User: The target is bacterial methylmalonyl-CoA epimerase.

Target sequence: MLRLHHFGITAHSLEETIQWYSKNLGFTYDYTYEVEALKMKAAFMSLGEFRLEIFEVENAEPMPTYRNEVATNIQVRGLNHIALAVEDIETTVHTLKQQGIEFVTDLAEIPNSQGERYTFFKDNNGVLIELFQPNPSNDKGVT

Starting minibinder: MTKREKFLAELFKLFEDAYKNGLDDEEFDAKLKALLAKYGYDSKDDYYKALNAGYAHIRAKAAAQ

Predicted complex (target, then binder):
């Protein structure tokens, strides 16, 4: 049986990104590794059973500007964004704003979702991250 | 107290002070590196593991309040 394991990002700085995710999103550092043939260094971090893989490559191209906003990002096919579930989205937004995180959308409700709410911010590399407050009535895994 | 226990006490104090006072990232980074160097924990791996321990302490403290 397959299960979701991790997502990967390419960062401008491995060290700064490990620090950012530790401080702001509660990820824990697992380990670094290197692939000499690719001149690449990487780290894994964890949030519960889910992992983040961070790559650093010295000459990586900058992120295209269409990824700065949700509205332009959805116009390009492919992987779009990641989302983190929260129990109390208003409290989490308040906390992240106090940490200096700038949100790129207002808090809003998903149409036809029976009250599921979301907002977006960016990590230290410009990666779009969604905060998502599900409605427990829509939880399909409940036993 | 063991070397490790003394280190953790200073680490938690540093994280508590940073949390309370809103220490900027550059000042926090410098203080953490100085503390690690004091105890001979000079690797990047040591730095990242110290973040794990320090933020876990802060989360545990917040949960108790």
């Amino acid at each position: 049986m397959l299960r979701l394991h991790h997502f990967g990002i390419t960062a401008h700085s491995l060290e700064e990104t490990i620090q950012w995710y530790s401080k702001n999103l509660g990820f824990t550092y697992d380990y670094t590794y290197e692939v000499e043939a690719l001149k690449m260094k990487a780290a894994f971090m964890s949030l519960g059973e889910f992992r983040l893989e961070i790559f650093e490559v010295e000459n990586a191209e900058p992120m295209p500007t269409y990824r700065n906003e949700v509205a332009t990002n959805i116009q390009v096919r492919g992987l779009n964004h990641i989302a983190l579930a929260v129990e109390d989205i208003e409290t989490t937004v308040h906390t992240l704003k106090q940490q200096g995180i700038e949100f790129v959308t207002d808090l809003a409700e998903i149409p036809n979702s029976q009250g599921e709410r979301y907002t977006f911010f960016k990590d230290n590399n410009g990666v779009l991250i969604e905060l998502f407050q599900p409605n427990p009535s829509n939880d399909k895994g409940v036993t | 107290m063991t070397k490790r226990e003394k280190f953790l006490a200073e680490l938690f104090k540093l994280f508590e002070d940073a949390y309370k006072n809103g220490l900027d990232d550059e000042e926090f980074d410098a203080k953490l590196k100085a503390l690690l160097a004091k105890y001979g924990y000079d690797s990047k791996d040591d730095y990242y593991k110290a973040l794990n321990a320090g933020y876990a302490h802060i989360r545990a403290k917040a949960a108790a309040q």

All structures and outcomes here are computed, with each effect judged by comparing predicted interfaces rather than by measurement.

The first round makes Y48K and Y55T in the binder's third helix. Tyr48 packs against the target's Glu15, Ile18 and Tyr29, and Tyr55 against its Ser22 and Lys23. Does this make the binder stickier?

Reply: No, it is predicted to be far less sticky, and no reliable binding pose emerges. Losing both aromatic rings probably strips away much of the packing surface, though their separate roles are unresolved. The starting design stays.

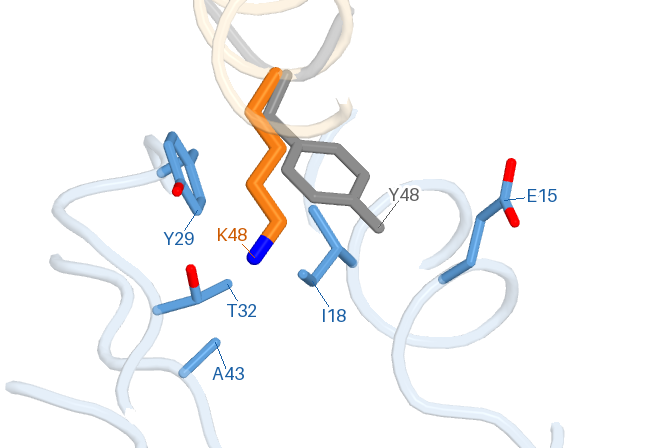
Y48K laid onto the earlier pose near the target's Glu15, Ile18 and Tyr29, with the old side chain gray, the new one orange and target residues blue. Throughout, dashed lines are the polar contacts of just the one model drawn; the description keeps to bonds found in a majority of the models.

User: Next come E26K, D29S, S43T and L51F. The binder's Glu26 and Ser43 have no stable target contacts, Asp29 sits near the target's like-charged Glu15, and Leu51 rests on its Gln19 and Ser22. How does this compare with the start?

Reply: It probably outperforms it, and all four substitutions carry forward. The pose shifts: Phe51 lies against the target's Ile18 and Gln19, Ser29 grazes Glu15, and positions 26 and 43 remain unengaged. The binder's Tyr47 switches from Gln19 to Glu15, Tyr48 reaches Thr32, and Asp25 loses its salt bridge to Lys23. Less charge repulsion and a broader hydrophobic side chain could both contribute.

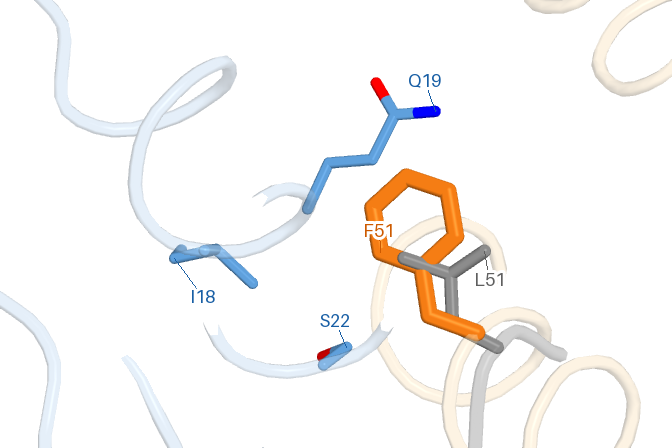
L51F beside the target's Ile18, Gln19 and Ser22.

User: Now A9K and Y47L. The binder's Ala9, in the first helix, makes no lasting target contact, while Tyr47 packs and hydrogen-bonds with the target's Glu15. Is predicted binding up, down or flat?

Reply: Up, and both are kept. Leu47 still packs on Glu15 without the hydrogen bond, and Lys9 stays out of contact. Salt bridges form from the binder's Lys33 to Glu15 and from its Asp25 to Lys23. The smaller leucine may let these charges meet, but neither substitution is tested alone.

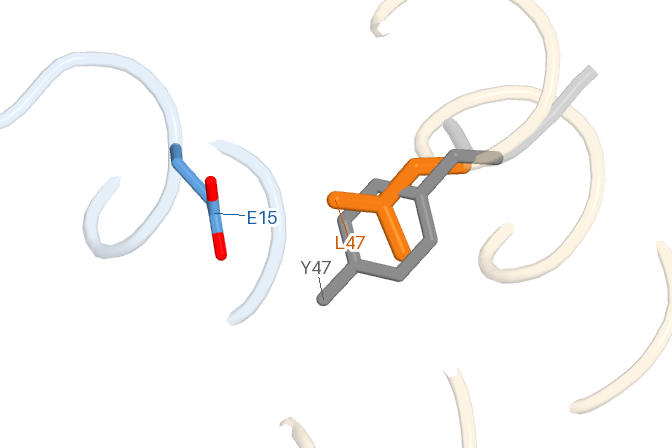
Y47L beside the target's Glu15.

User: D25L and K44F replace the binder's Asp25, in the second helix, and Lys44, in the third. They form salt bridges with the target's Lys23 and Glu15, respectively. Is this variant a poorer binder?

Reply: Yes, it is predicted to be poorer, so it is dropped. Leu25 only brushes the target's Gln19, and Phe44 finds no consistent partner. The likely cost is giving up complementary charges for hydrophobic groups that gain little packing.

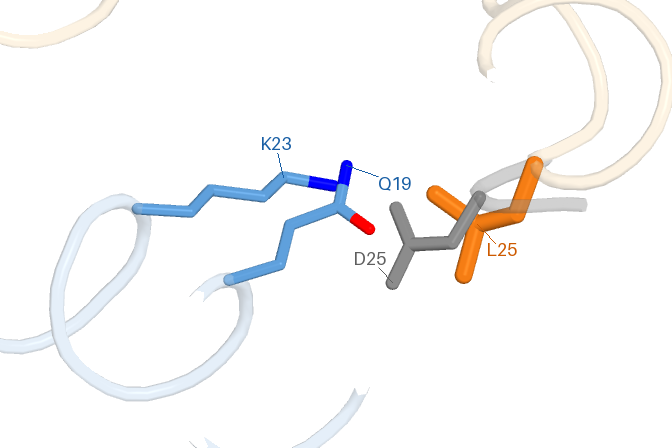
D25L near the target's Gln19 and Lys23.

User: Consider K44L, D45Y, K49Q and F51H. The binder's Lys44 pairs with the target's Glu15, Asp45 hydrogen-bonds to Tyr29, Lys49 leans on that same tyrosine, and Phe51 covers Ile18 and Gln19. Is the result stickier?

Reply: No, much less sticky in the prediction, and none is kept. Leu44 hardly reaches Glu15, Tyr45 packs on Tyr29 without the hydrogen bond, Gln49 skims Tyr29 and Asp30, and His51 retains only Gln19. The binder's Tyr48 also loses Thr32, and its Tyr55 loses Gln19. Several weakened contacts probably add up.

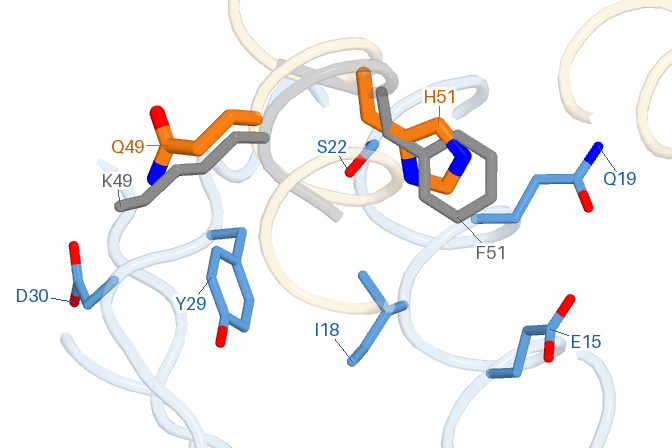
F51H and K49Q near the target's Ile18, Gln19, Tyr29 and Asp30.

User: This round combines F28L, L47E, N52E and Y55L. The binder's Phe28 grazes the target's Gln19, and Leu47 packs on Glu15. Asn52 lies against Thr28 and Tyr29, hydrogen-bonding to the latter's backbone. Tyr55 hydrogen-bonds to Gln19 and covers it, Ser22 and Lys23. How does it compare with the best design so far?

Reply: It probably underperforms by a wide margin, with no trustworthy pose, and is discarded. Glu47 would put a negative charge beside Glu15, Glu52 may be too long for the backbone bond, and Leu55 has no hydroxyl. Any of these could be responsible.

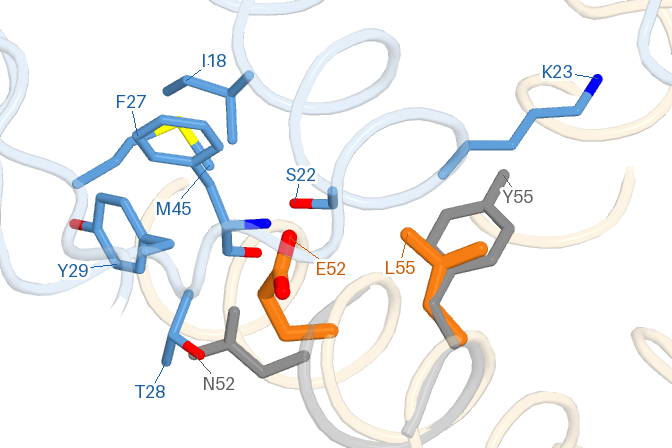
N52E and Y55L laid onto the earlier pose near the target's Ser22, Lys23, Thr28 and Tyr29.

User: What about K33E and N52D? The binder's Lys33, in the second helix, forms a salt bridge with the target's Glu15, and Asn52 holds Thr28 and Tyr29, including that backbone bond. Up, down or flat?

Reply: Sharply down in the prediction, so neither stays. Asp52 preserves the asparagine's contacts, but Glu33 now faces a like charge on Glu15. The binder's Asp25 also loses its bridge to Lys23, and Phe51 leaves Ile18. Charge reversal is the more obvious suspect, although a new charge at position 52 may cost something too.

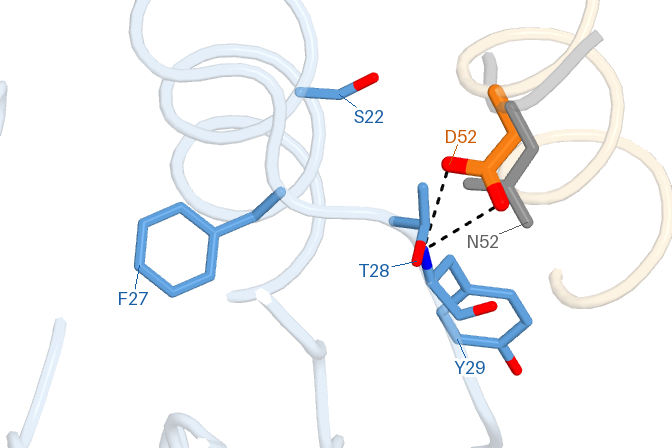
N52D beside the target's Ser22, Phe27, Thr28 and Tyr29.

User: Now F28L comes alone, in the binder's second helix, where Phe28 makes only glancing contact with the target's Gln19. Is it a poorer binder?

Reply: No, it is a better binder by prediction, and Leu28 carries forward. It too just grazes Gln19, but the binder's Asp25 gains a backbone hydrogen bond to that residue, while Phe51 loses Ile18. A smaller side chain may let the helix settle more favorably. This also suggests F28L was not what spoiled the earlier combination.

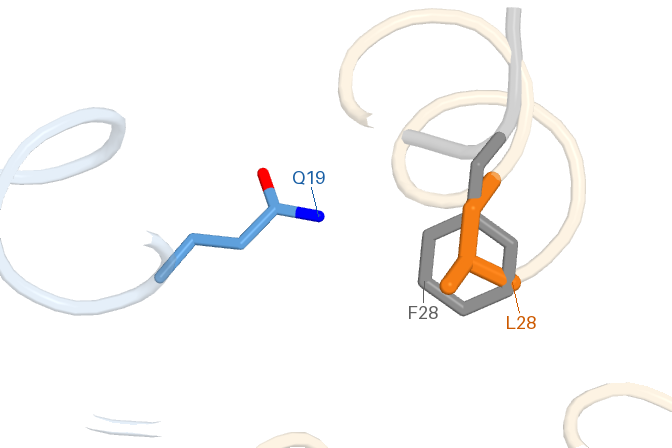
F28L beside the target's Gln19.

User: Next are Y48F, K49M, N52I and R59M. The binder's Tyr48 packs on the target's Glu15, Ile18, Tyr29 and Thr32, and Lys49 on Tyr29. Asn52 contacts Thr28 and bonds to Tyr29's backbone, while Arg59 bonds to Ser22's backbone and rests on Gly26. Do these make it stickier?

Reply: No, predicted binding is far weaker, and the complex has no dependable pose. The set is dropped. Isoleucine and methionine cannot reproduce the side-chain hydrogen bonds from positions 52 and 59, which plausibly fix the helix against the target's backbone.

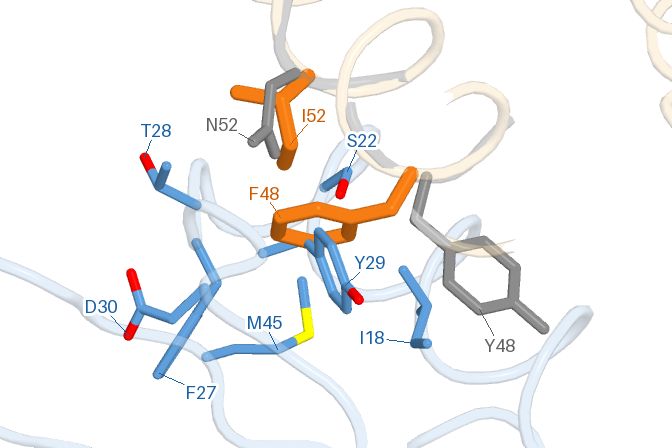
Y48F and N52I laid onto the earlier pose near the target's Ile18, Thr28 and Tyr29.

User: Y41L changes a binder loop residue with no regular target contact. How does it measure up to the best design so far?

Reply: It probably matches it, and is not adopted. Leu41 also stays off the target. A salt bridge appears between the binder's Lys26 and the target's Glu16, without a clear benefit.

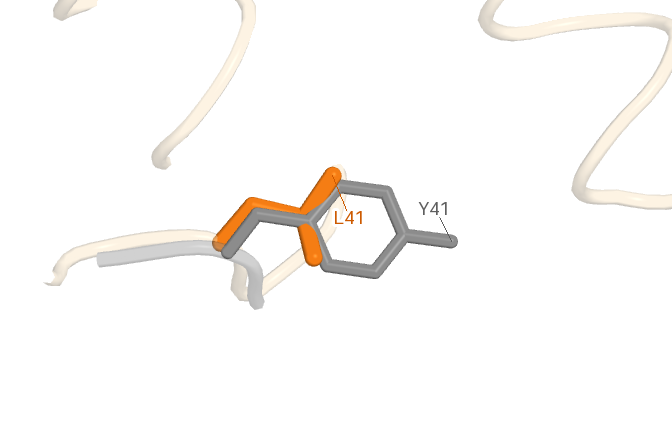
Y41L, with no target residue near enough to draw.

User: Take L23T, Y41L, L47M and F51L together. The binder's loop residues Leu23 and Tyr41 lack steady contacts, Leu47 packs on the target's Glu15, and Phe51 on Gln19. Up, down or flat?

Reply: Down, according to the prediction, so the best design so far stands. The loop positions remain unengaged, Met47 scarcely meets Glu15, and Leu51 still rests on Gln19. Looser packing at 47 or a smaller surface at 51 seems the likeliest cause.

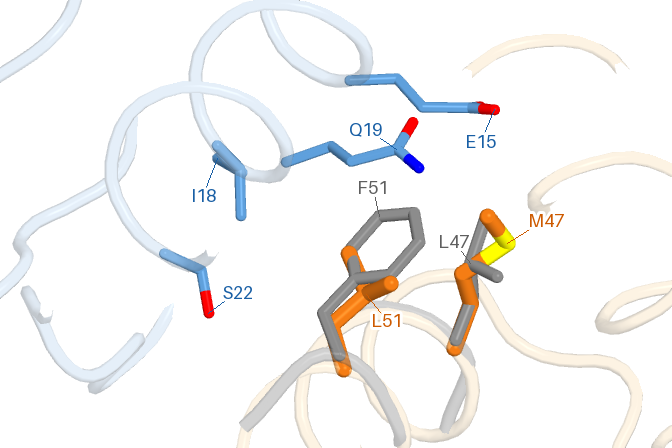
F51L and L47M near the target's Glu15, Ile18, Gln19 and Ser22.

User: With F51S alone, serine replaces the binder's ring that lies on the target's Gln19. Is this a poorer binder?

Reply: Yes, a much poorer one in the prediction, and Phe51 stays. Ser51 hardly touches Gln19. The binder's Asp25 loses its hold on Gln19, and Ser29 loses a hydrogen bond to Glu15. New bonds from its Asn52 to the target's Ser22 and Phe27 backbone do not compensate. The ring's bulk appears to support the surrounding interface, consistent with the setbacks in variants carrying histidine or leucine here.

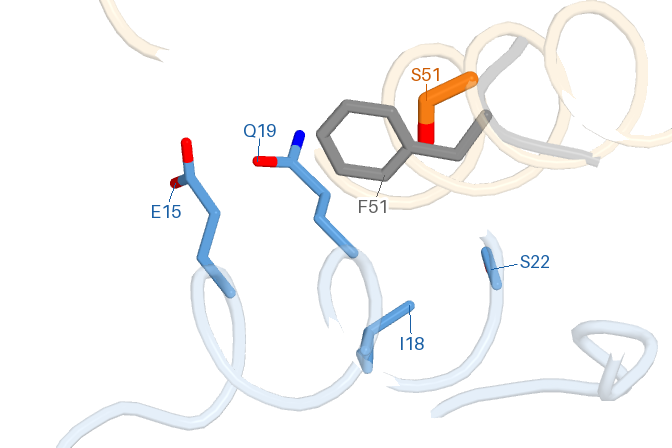
F51S near the target's Glu15, Ile18, Gln19 and Ser22.

User: L8E puts a charge in the binder's first helix, where Leu8 has no persistent target contact. Does that make it stickier?

Reply: No, it is predicted to be about equally sticky, and Leu8 is retained. Glu8 makes no steady contact either, so the charge is probably too remote to matter.

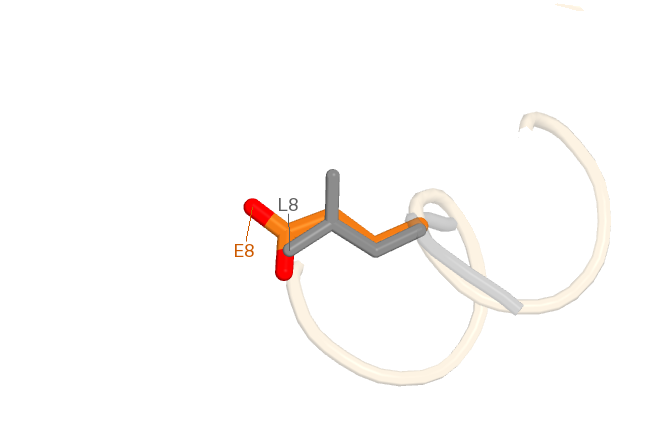
L8E, with no target residue close enough to show.

User: How does L23T by itself compare with the best design so far? The binder's Leu23 sits in a loop, without a stable partner on the target.

Reply: It probably performs about the same, and is not kept. Thr23 is likewise unengaged. With both loop substitutions neutral alone, their earlier combination more likely suffered from L47M, F51L or both.

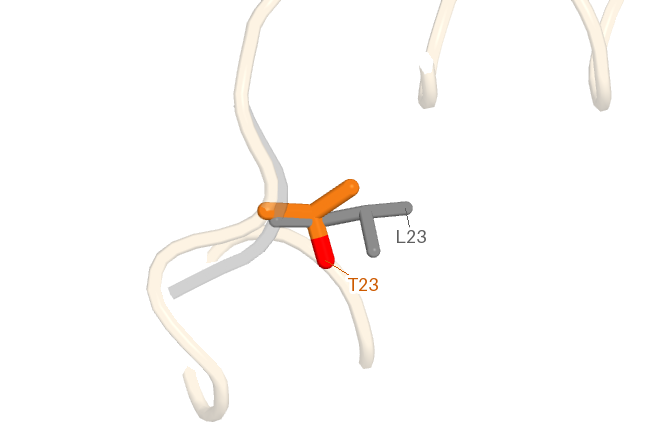
L23T, with no target residue within drawing range.

User: Now D25E, K33Q, D45N and L47N. The binder's Asp25 packs on the target's Gln19 and Lys23, with a backbone hydrogen bond to the former and a salt bridge to the latter. Lys33 pairs with Glu15, Asp45 hydrogen-bonds to Tyr29, and Leu47 packs on Glu15. Up, down or flat?

Reply: Far down in the prediction, with no convincing pose, so all are dropped. Gln33 removes a charge and Asn47 a hydrophobic contact, both at Glu15, while the longer Glu25 may fit less well. Their individual costs cannot be separated.

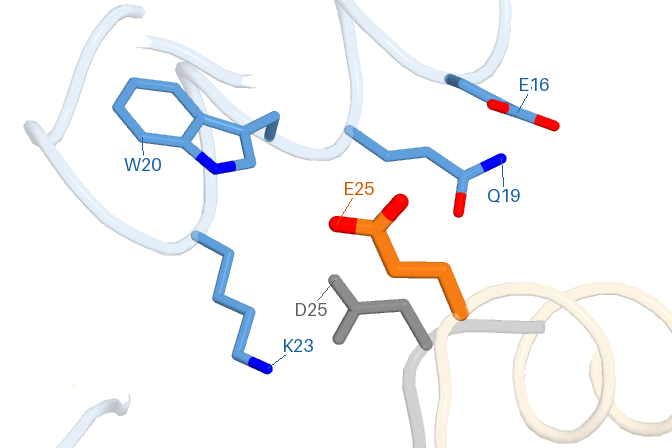
D25E near the target's Glu16, Gln19, Trp20 and Lys23.

User: D45Q replaces the binder's Asp45, which hydrogen-bonds to the target's Tyr29. Is the variant a poorer binder?

Reply: No, it is predicted to be equivalent, and Asp45 stays. Gln45 only skims the target's Tyr29 and Thr32, so the hydrogen bond seems dispensable.

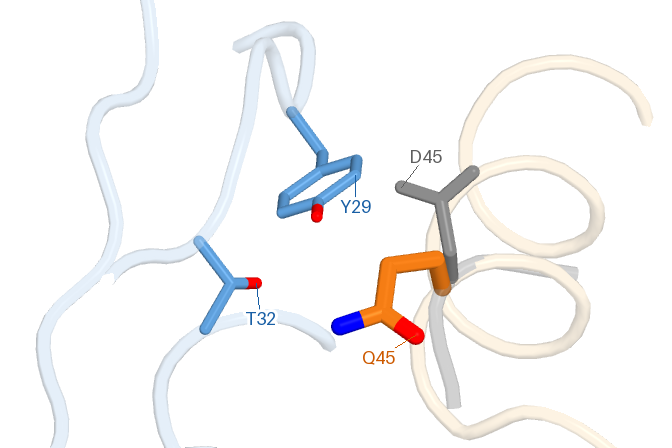
D45Q beside the target's Tyr29 and Thr32.

User: Y48F alone removes the hydroxyl from the binder's Tyr48, which packs against the target's Glu15, Ile18, Tyr29 and Thr32. Is it stickier?

Reply: No, about equally sticky in the prediction, so Tyr48 remains. Phe48 keeps the same packing, and the binder's Lys26 gains a salt bridge to Glu16. The ring apparently does the work, so the earlier collapse involving Y48F more likely arose from its companion substitutions.

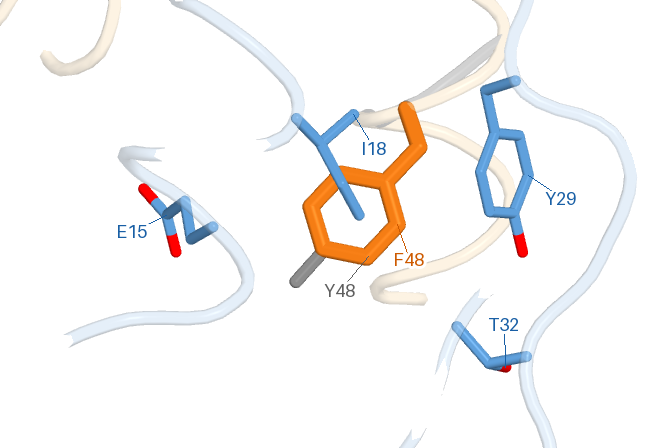
Y48F among the target's Glu15, Ile18, Tyr29 and Thr32.

User: Which design is best overall, and what does this target want from a binder?

Reply: The best carries A9K, E26K, F28L, D29S, S43T, Y47L and L51F. It is predicted to bind far better than the start, with a confidently modelled interface.

Final sequence: MTKREKFLKELFKLFEDAYKNGLDDKELSAKLKALLAKYGYDTKDDLYKAFNAGYAHIRAKAAAQ

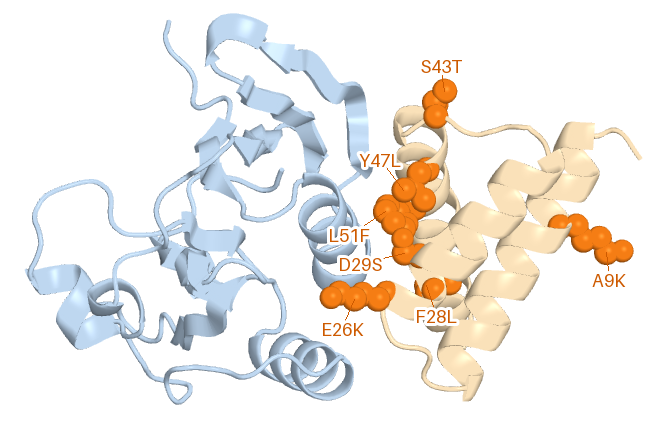
The final complex, with the target pale blue, the binder pale orange and side chains that differ from the start as orange spheres.

The predictions favor aromatic rings along the binder's third helix: tyrosine or phenylalanine at 48 over the target's Ile18 and Tyr29, phenylalanine at 51 on Gln19, and tyrosine at 55 across Gln19, Ser22 and Lys23. They also favor keeping Asn52 and Arg59 to hydrogen-bond with the target's backbone, although the evidence for 52, 55 and 59 comes only from combined substitutions.

Around that core, the favored binder offers Asp25 to the target's Lys23, and Lys33, neutral Ser29 and hydrophobic Leu47 to its Glu15. Leucine suits binder position 28 better than phenylalanine, while 8, 23, 41 and 45 each tolerate the substitution tried alone. The predictions argue against placing negative charge near the target's Glu15, shrinking the binder's interface rings, or trading its salt bridges and backbone hydrogen bonds for hydrophobic side chains.